An arginine on a β-strand marks this site on the DUF3010 domain-containing protein from Pseudomonadota, offering both hydrogen bonds and a long side chain to lean against. Its partner is a 70-residue minibinder.

Target: MKVLGIEFSGNSLHYVLVEEGGEDFQVLQSNRLVLAETRSRDALIAFQNAMQTLYNATAPDRVAIKEKPESGRMKAGAAALKMEGITLANAPCPVEFISGARINQCTASRGVLPKYFEPALRAAVVALG

Starting binder: QSRYAGAEVAEARIEASVDTPLQEILERAPEKLGLTEEDRRRYEVARLPFERDPEDPSRQTVYITYRRRQ

Predicted structure:
Amino acid sequence: MKVLGIEFSGNSLHYVLVEEGGEDFQVLQSNRLVLAETRSRDALIAFQNAMQTLYNATAPDRVAIKEKPESGRMKAGAAALKMEGITLANAPCPVEFISGARINQCTASRGVLPKYFEPALRAAVVALG
Amino acid sequence: QSRYAGAEVAEARIEASVDTPLQEILERAPEKLGLTEEDRRRYEVARLPFERDPEDPSRQTVYITYRRRQ
């Protein structure tokens, strides 16, 4: 089972692809996508094309997205919401939103991954079960 | 004339910073392989494994496999 964990931060989508392995998990890859401009047709198409390529190349069984509030002081910004919409609309498999509380409770180690991949990693590991 | 006409698979090796976004890597690979506009329409990315440089953790290599579309 492969899970693509996703976290939106600023104008970036951070992802970590994990695979279930015996009693634990293995990180297969990680990287980021960028939405260059929130009101550019070409930027939105470029983001969508990259997202489609990522989905096709990784072929995940599930997508796990760190949930962001849509209202209030800590609400998601325009870039994050637009990236989320494209991510959802193009998903080739079920998508699960993972609450911040569940991510905070997750004890998965990021190992050598940069710290900014930790939320995406934890979302993926939580979704593995 | 494309050197990939009739080929089932094409592969590119892209060296980049670990901070280089995937879109930039995906833009560089066709240029490196010399893919024509027709090739770009005929092929899709099938695999995208990453390898971090064991001697420089700020660097990575992406191995892109293109497969001919059905």

The binder's D19 and L22 backbones hydrogen-bond to that arginine, R32. Binder residues L22, Q23 and L26 lie where the target's strand meets a helix, while V45, L48, F50 and R52 extend the interface. All structures and binding changes here are computed predictions, not observations.

If you make R47->I, predicted binding goes down sharply. The arginine only grazes the target's A57, yet the mutant cannot be placed reliably. So light a contact does not explain the loss.

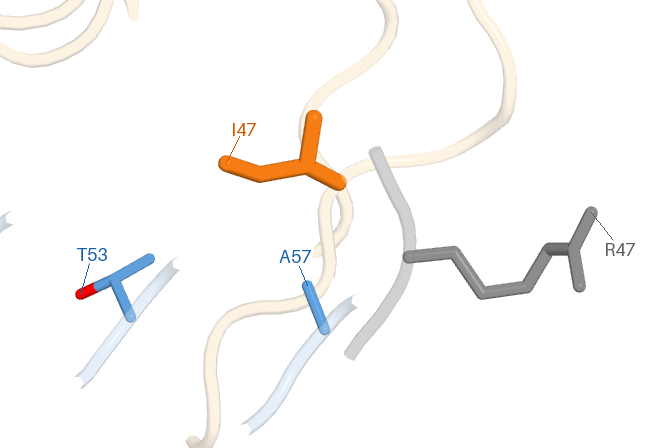
R47->I is overlaid on the earlier pose, with the old side chain gray, the new one orange, and target T53 and A57 blue. Here and below, any dashes link polar atoms that lie close in one sampled model; the text goes by what most predictions agree on, which may be fewer bonds.

For this binder, Q23->L hinders predicted binding. Glutamine rests against the target's L33 and A50 and hydrogen-bonds to its V34 backbone. Leucine's side chain cannot make that bond, which may be why the mutant's placement is uncertain.

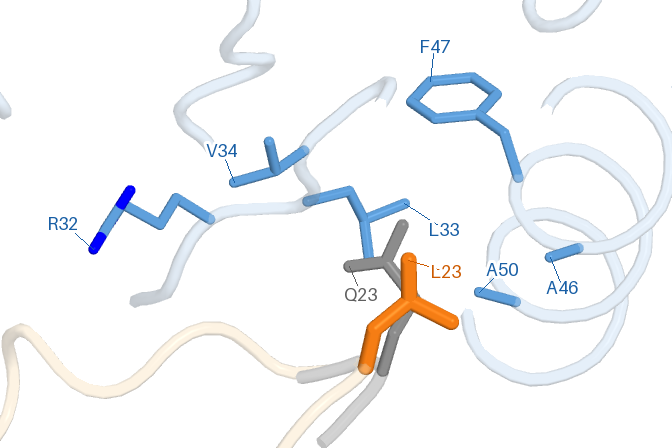
Q23->L is shown beside target L33, V34 and A50.

The sequence containing D19->T, I25->A, E44->K and L48->Y is predicted to bind far more loosely. Originally D19 hydrogen-bonds to target R32 and Y116, and L48 meets target Q29 and A57. No dependable arrangement emerges afterward, and no single swap can be blamed.

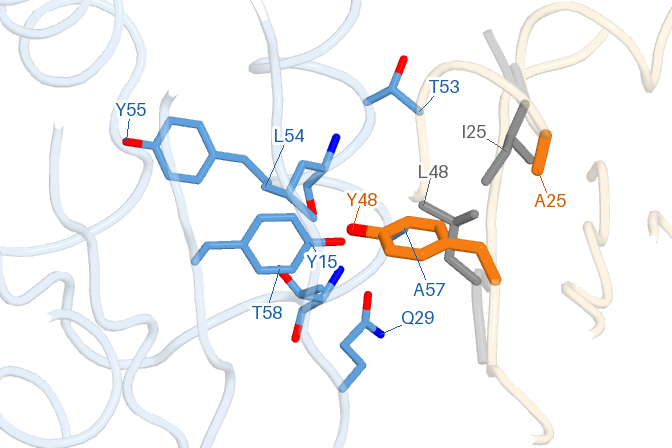
L48->Y and I25->A are overlaid on the earlier pose near target Q29 and A57.

The mutant with T20->R and L22->V may well bind much less tightly than the running best, by prediction. L22 nestles against target L33 and L54, while T20 merely brushes target N31. A shorter valine or a bulky arginine could account for the now unsettled complex.

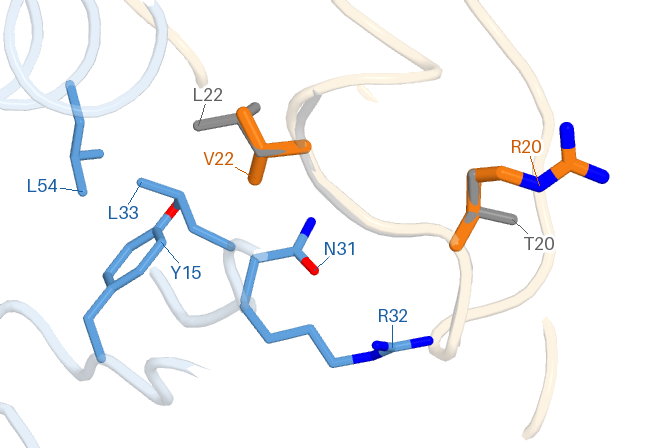
L22->V and T20->R appear with target N31, L33 and L54.

Combining Q23->L, L26->N, R47->K and F50->Y hurts predicted binding badly. The mutant, whose orientation is unclear, repeats the unfavorable leucine at 23 and adds polarity where L26 meets target T53 and F50 meets target Q29 and N31.

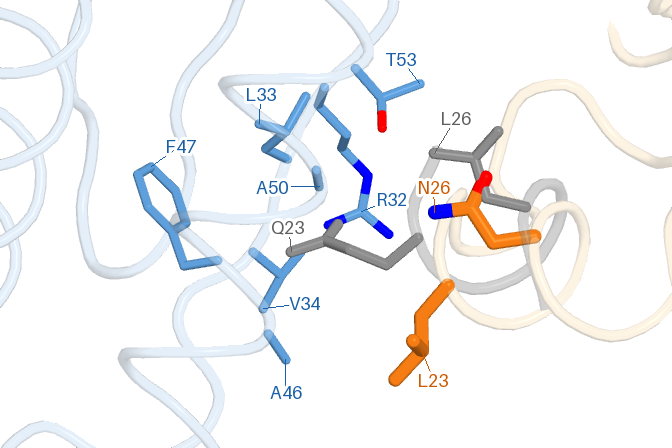
Q23->L and L26->N are overlaid on the earlier pose near target V34, A50 and T53.

Looking at V18->Q with A46->G, the computed verdict is favorable, and both enter the running best. Valine only skims the target, whereas glutamine reaches from the binder's loop to lie against target P114 and hydrogen-bond to Y116. Position 46 stays peripheral. Binder R52 and Q60 gain hydrogen bonds to target S30, and binder P57 meets target V112, although bonds to target N56 and V112 are lost.

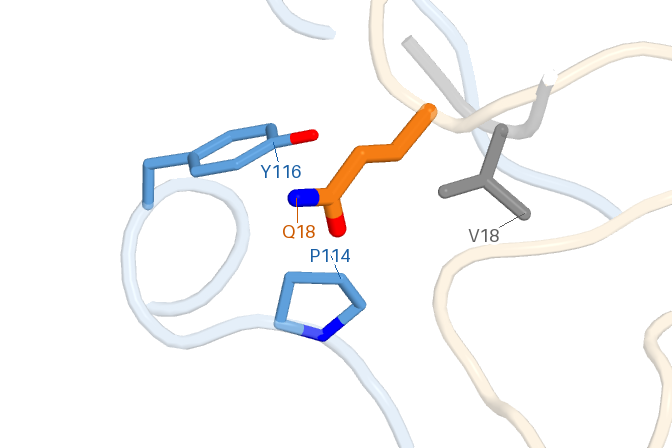
V18->Q is shown with target P114 and Y116.

If you make Q18->V and D39->E, predicted binding goes down. Valine gives up the close fit to target P114 and the bond to Y116. Since position 39 has no lasting target contact, the result points to Q18 as the useful residue, without fully isolating it.

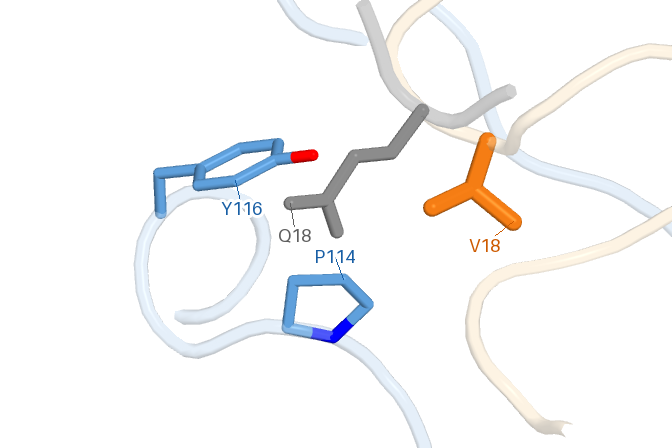
Q18->V is shown with target P114 and Y116.

For this binder, Q23->D greatly hinders predicted binding, leaving no trustworthy placement. Aspartate is shorter than glutamine and would bring a charge against target L33 and A50. Like leucine, it lacks the amide, which suggests that the bond to the target's V34 backbone matters.

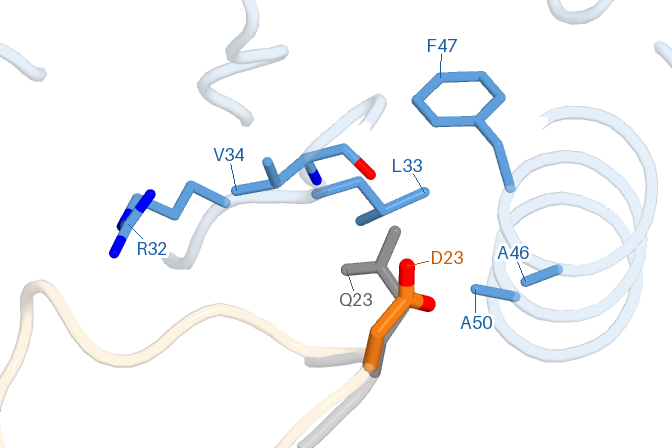
Q23->D is overlaid on the earlier pose near target L33, V34 and A50.

The sequence containing L22->Y, I25->A, F50->Y and R52->I is expected to bind far more loosely. Tyrosine may crowd L22's seat against target L33 and L54, and isoleucine cannot reproduce R52's bond to target S30. With the complex unresolved, these remain guesses.

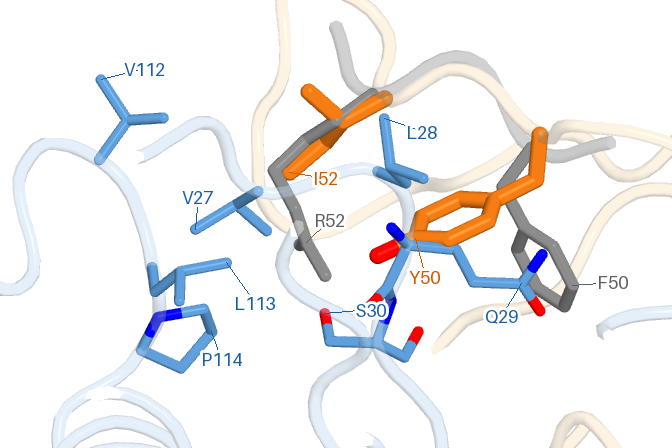
F50->Y and R52->I are overlaid on the earlier pose near target Q29, S30 and V112.

The mutant with Q18->W and Q60->T may well bind much less tightly than the running best, as modelled. Tryptophan lies against target P114 and Y116 but drops the hydrogen bond to Y116, while threonine loses the bond to the target's S30 backbone. Added bulk apparently does not repay those polar contacts.

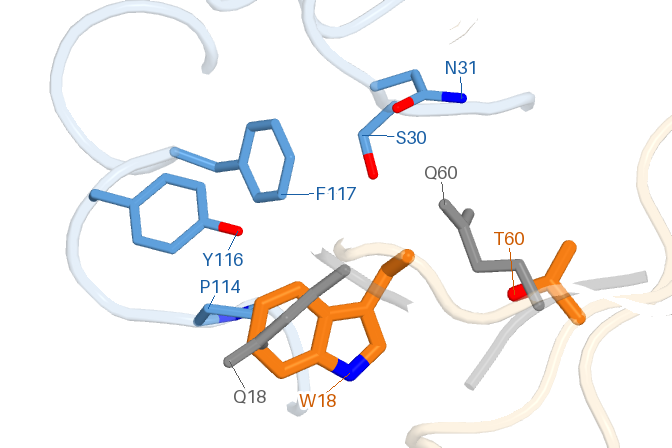
Q18->W and Q60->T appear with target S30, P114 and Y116.

Pairing Q18->L with F50->P severely hurts predicted binding, and no clear binding mode remains. Leucine removes the amide that reaches target Y116. Proline removes the ring lying on target Q29 and N31 and, lacking a backbone NH, may also distort the binder's strand.

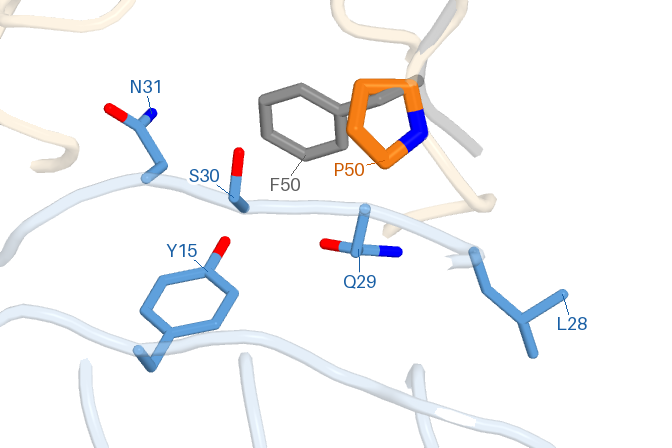
F50->P is overlaid on the earlier pose near target Q29 and N31.

Looking at T20->V, the predicted verdict is favorable, and the swap is carried forward. Replacing a hydroxyl with a methyl leaves the glancing contact with target N31 unchanged. The benefit may come from a shift in the loop, since binder Q18 now reaches target F117 and bonds to the S30 backbone, which binder Q60 releases.

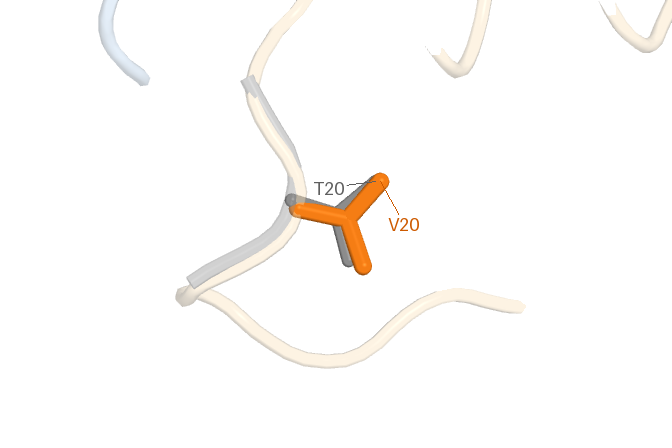
T20->V is shown with no target residue near enough to draw.

If you make P21->I, P30->V, E44->Y and P49->E, predicted binding goes up, and all four join the running best. I21 keeps proline's contacts with target R32 and V34. Y44 and E49 just skim target N56 and Q29 respectively, V30 makes no steady contact, and Q18 loses its bond to target S30. These contacts do not explain the gain, though replacing prolines might relax the backbone.

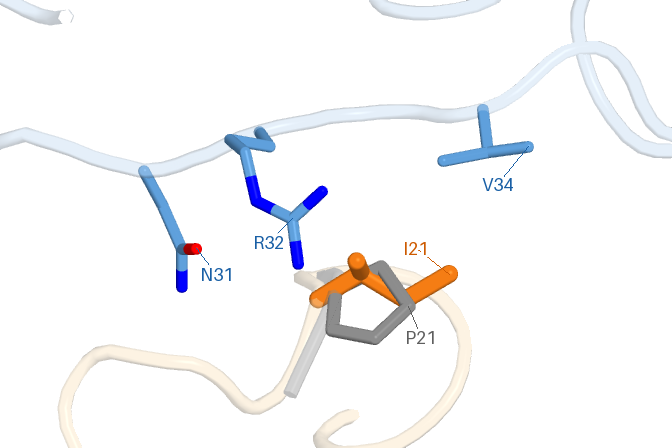
P21->I appears beside target N31, R32 and V34.

For this binder, the set V20->Q, I21->V, Q23->W and F50->Y strongly hinders predicted binding. All four positions contact the target's Q29 to V34 stretch, and the mutant finds no convincing seat. Losing Q23 is a plausible cause, given the single swaps there.

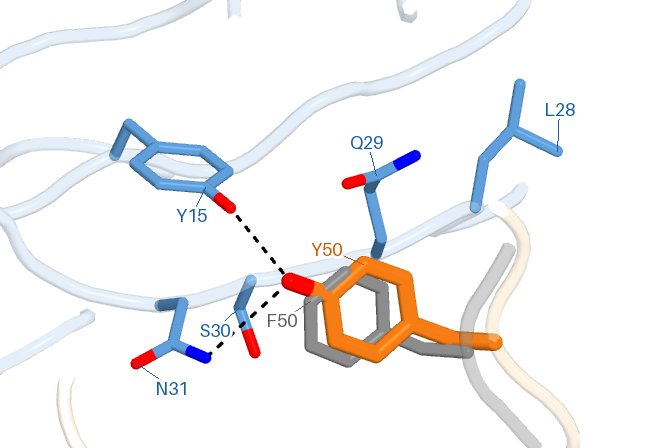
F50->Y appears with target Y15, Q29 and N31.

The sequence containing V9->E is predicted to bind with essentially unchanged tightness. Neither residue engages the target from this spot on the binder's first strand, and the running best keeps valine.

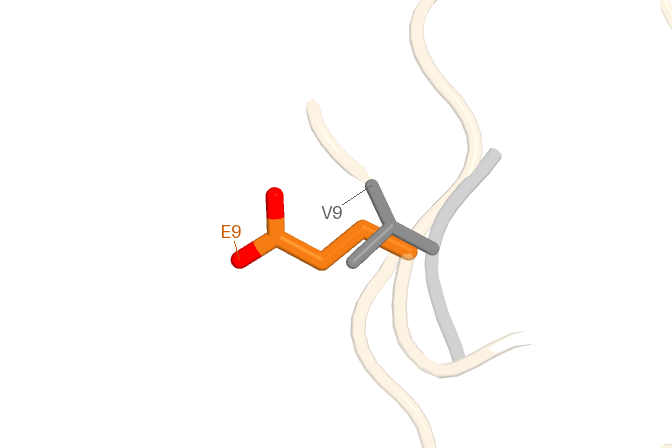
V9->E is shown with no target residue near enough to draw.

The mutant with V20->E and F50->W may well bind far less tightly than the running best, by prediction. V20, whose backbone by now hydrogen-bonds to target N31, gives way to a glutamate that only brushes N31 and R32. Tryptophan keeps phenylalanine's contacts with target Q29 and N31. The lost bond is the visible suspect, but the larger ring may contribute.

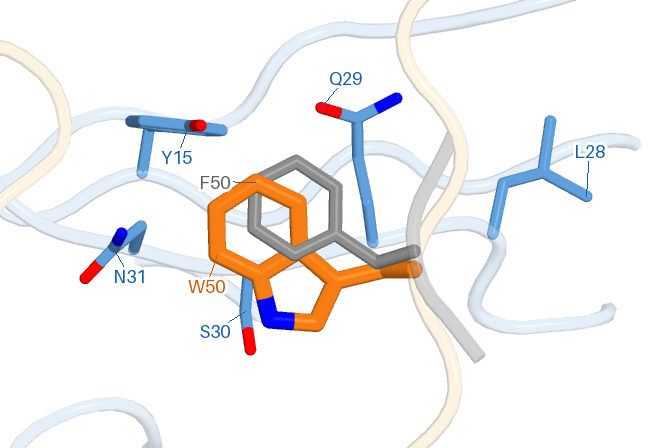
F50->W appears with target Y15, Q29 and N31.

The Q60->R swap is about neutral for predicted binding and is not kept. It trades a faint touch on target N31 for a hydrogen bond to the S30 backbone. That bond may only offset the cost of ordering a flexible side chain and stripping its water.

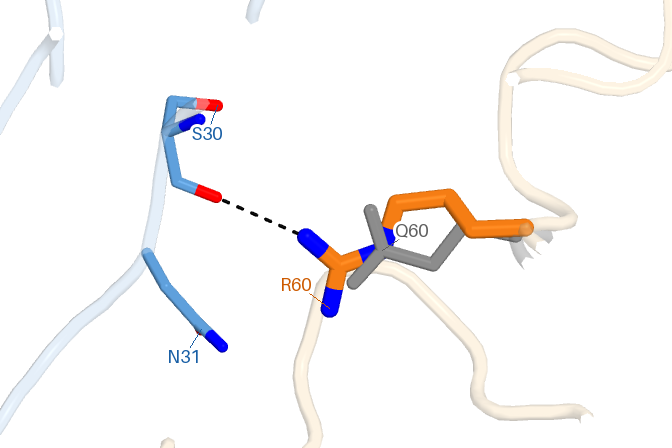
Q60->R is shown beside target S30 and N31.

Looking at L22->F, Q23->D, L26->M and F50->R, the computed verdict is strongly unfavorable. Three swaps remake the helix face that meets target L33, A50, T53 and L54, and the fourth puts a charge in place of the ring on target Q29 and N31. The mutant has no reliable placement, as with D23 alone.

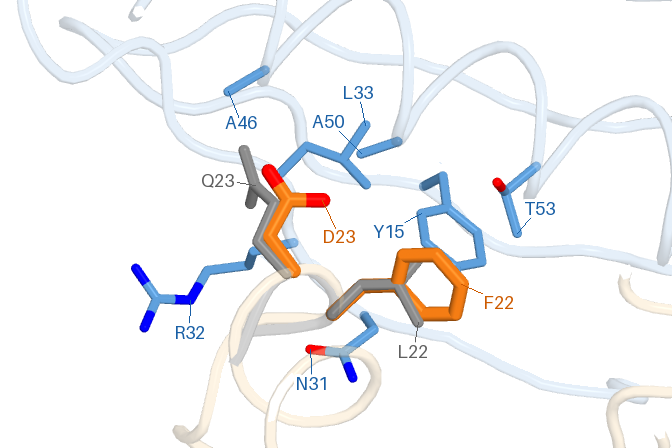
L22->F and Q23->D are overlaid on the earlier pose near target R32, L33 and A50.

If you make V20->K, V45->L, F50->W and R52->I, predicted binding drops steeply. Side chains grow at positions touching target N31, T53 and Q29, while R52 by now makes only light contact. Crowding is possible, but the complex is too uncertain to tell.

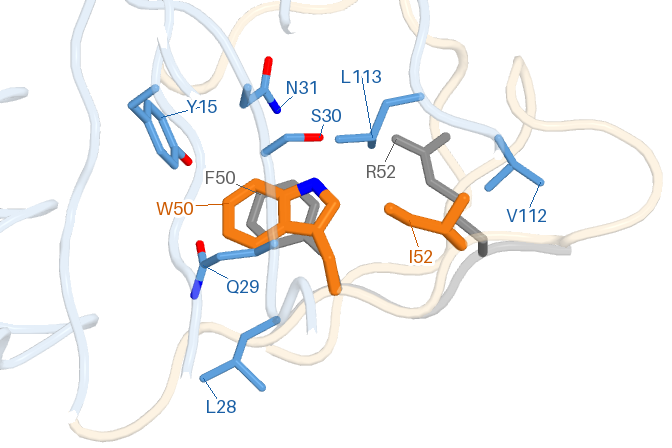
F50->W and R52->I appear with target Q29, N31 and V112.

The best design overall carries V18->Q, T20->V, P21->I, P30->V, E44->Y, A46->G and P49->E. It is predicted to bind far better than the start, with a confidently modelled interface.

Final binder: QSRYAGAEVAEARIEASQDVILQEILERAVEKLGLTEEDRRRYYVGRLEFERDPEDPSRQTVYITYRRRQ

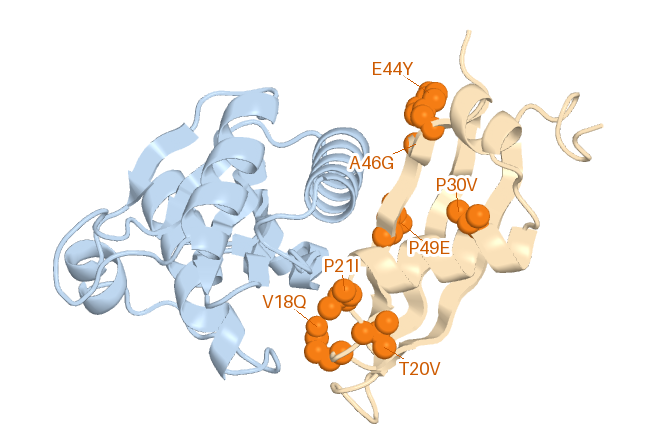
The final complex shows the target in pale blue and the binder in pale orange, with changed side chains as orange spheres.

The predictions favor a binder whose backbone hydrogen-bonds to the target's strand from positions 19, 20, 22 and 48, and to its helix from 45. The clearest side-chain preference is glutamine at 23, whose amide reaches the target's V34 backbone. In the loop, they favor glutamine at 18 beside target P114 and a small nonpolar valine at 20, and accept isoleucine at 21 against target R32 and V34. Nonpolar L22, L26, V45, L48 and F50 supply most of the remaining packing, although their replacements appear only in combinations. The predictions argue against leucine or aspartate at 23 and isoleucine in place of R47, and more tentatively against charge at 20 or any departure from phenylalanine at 50.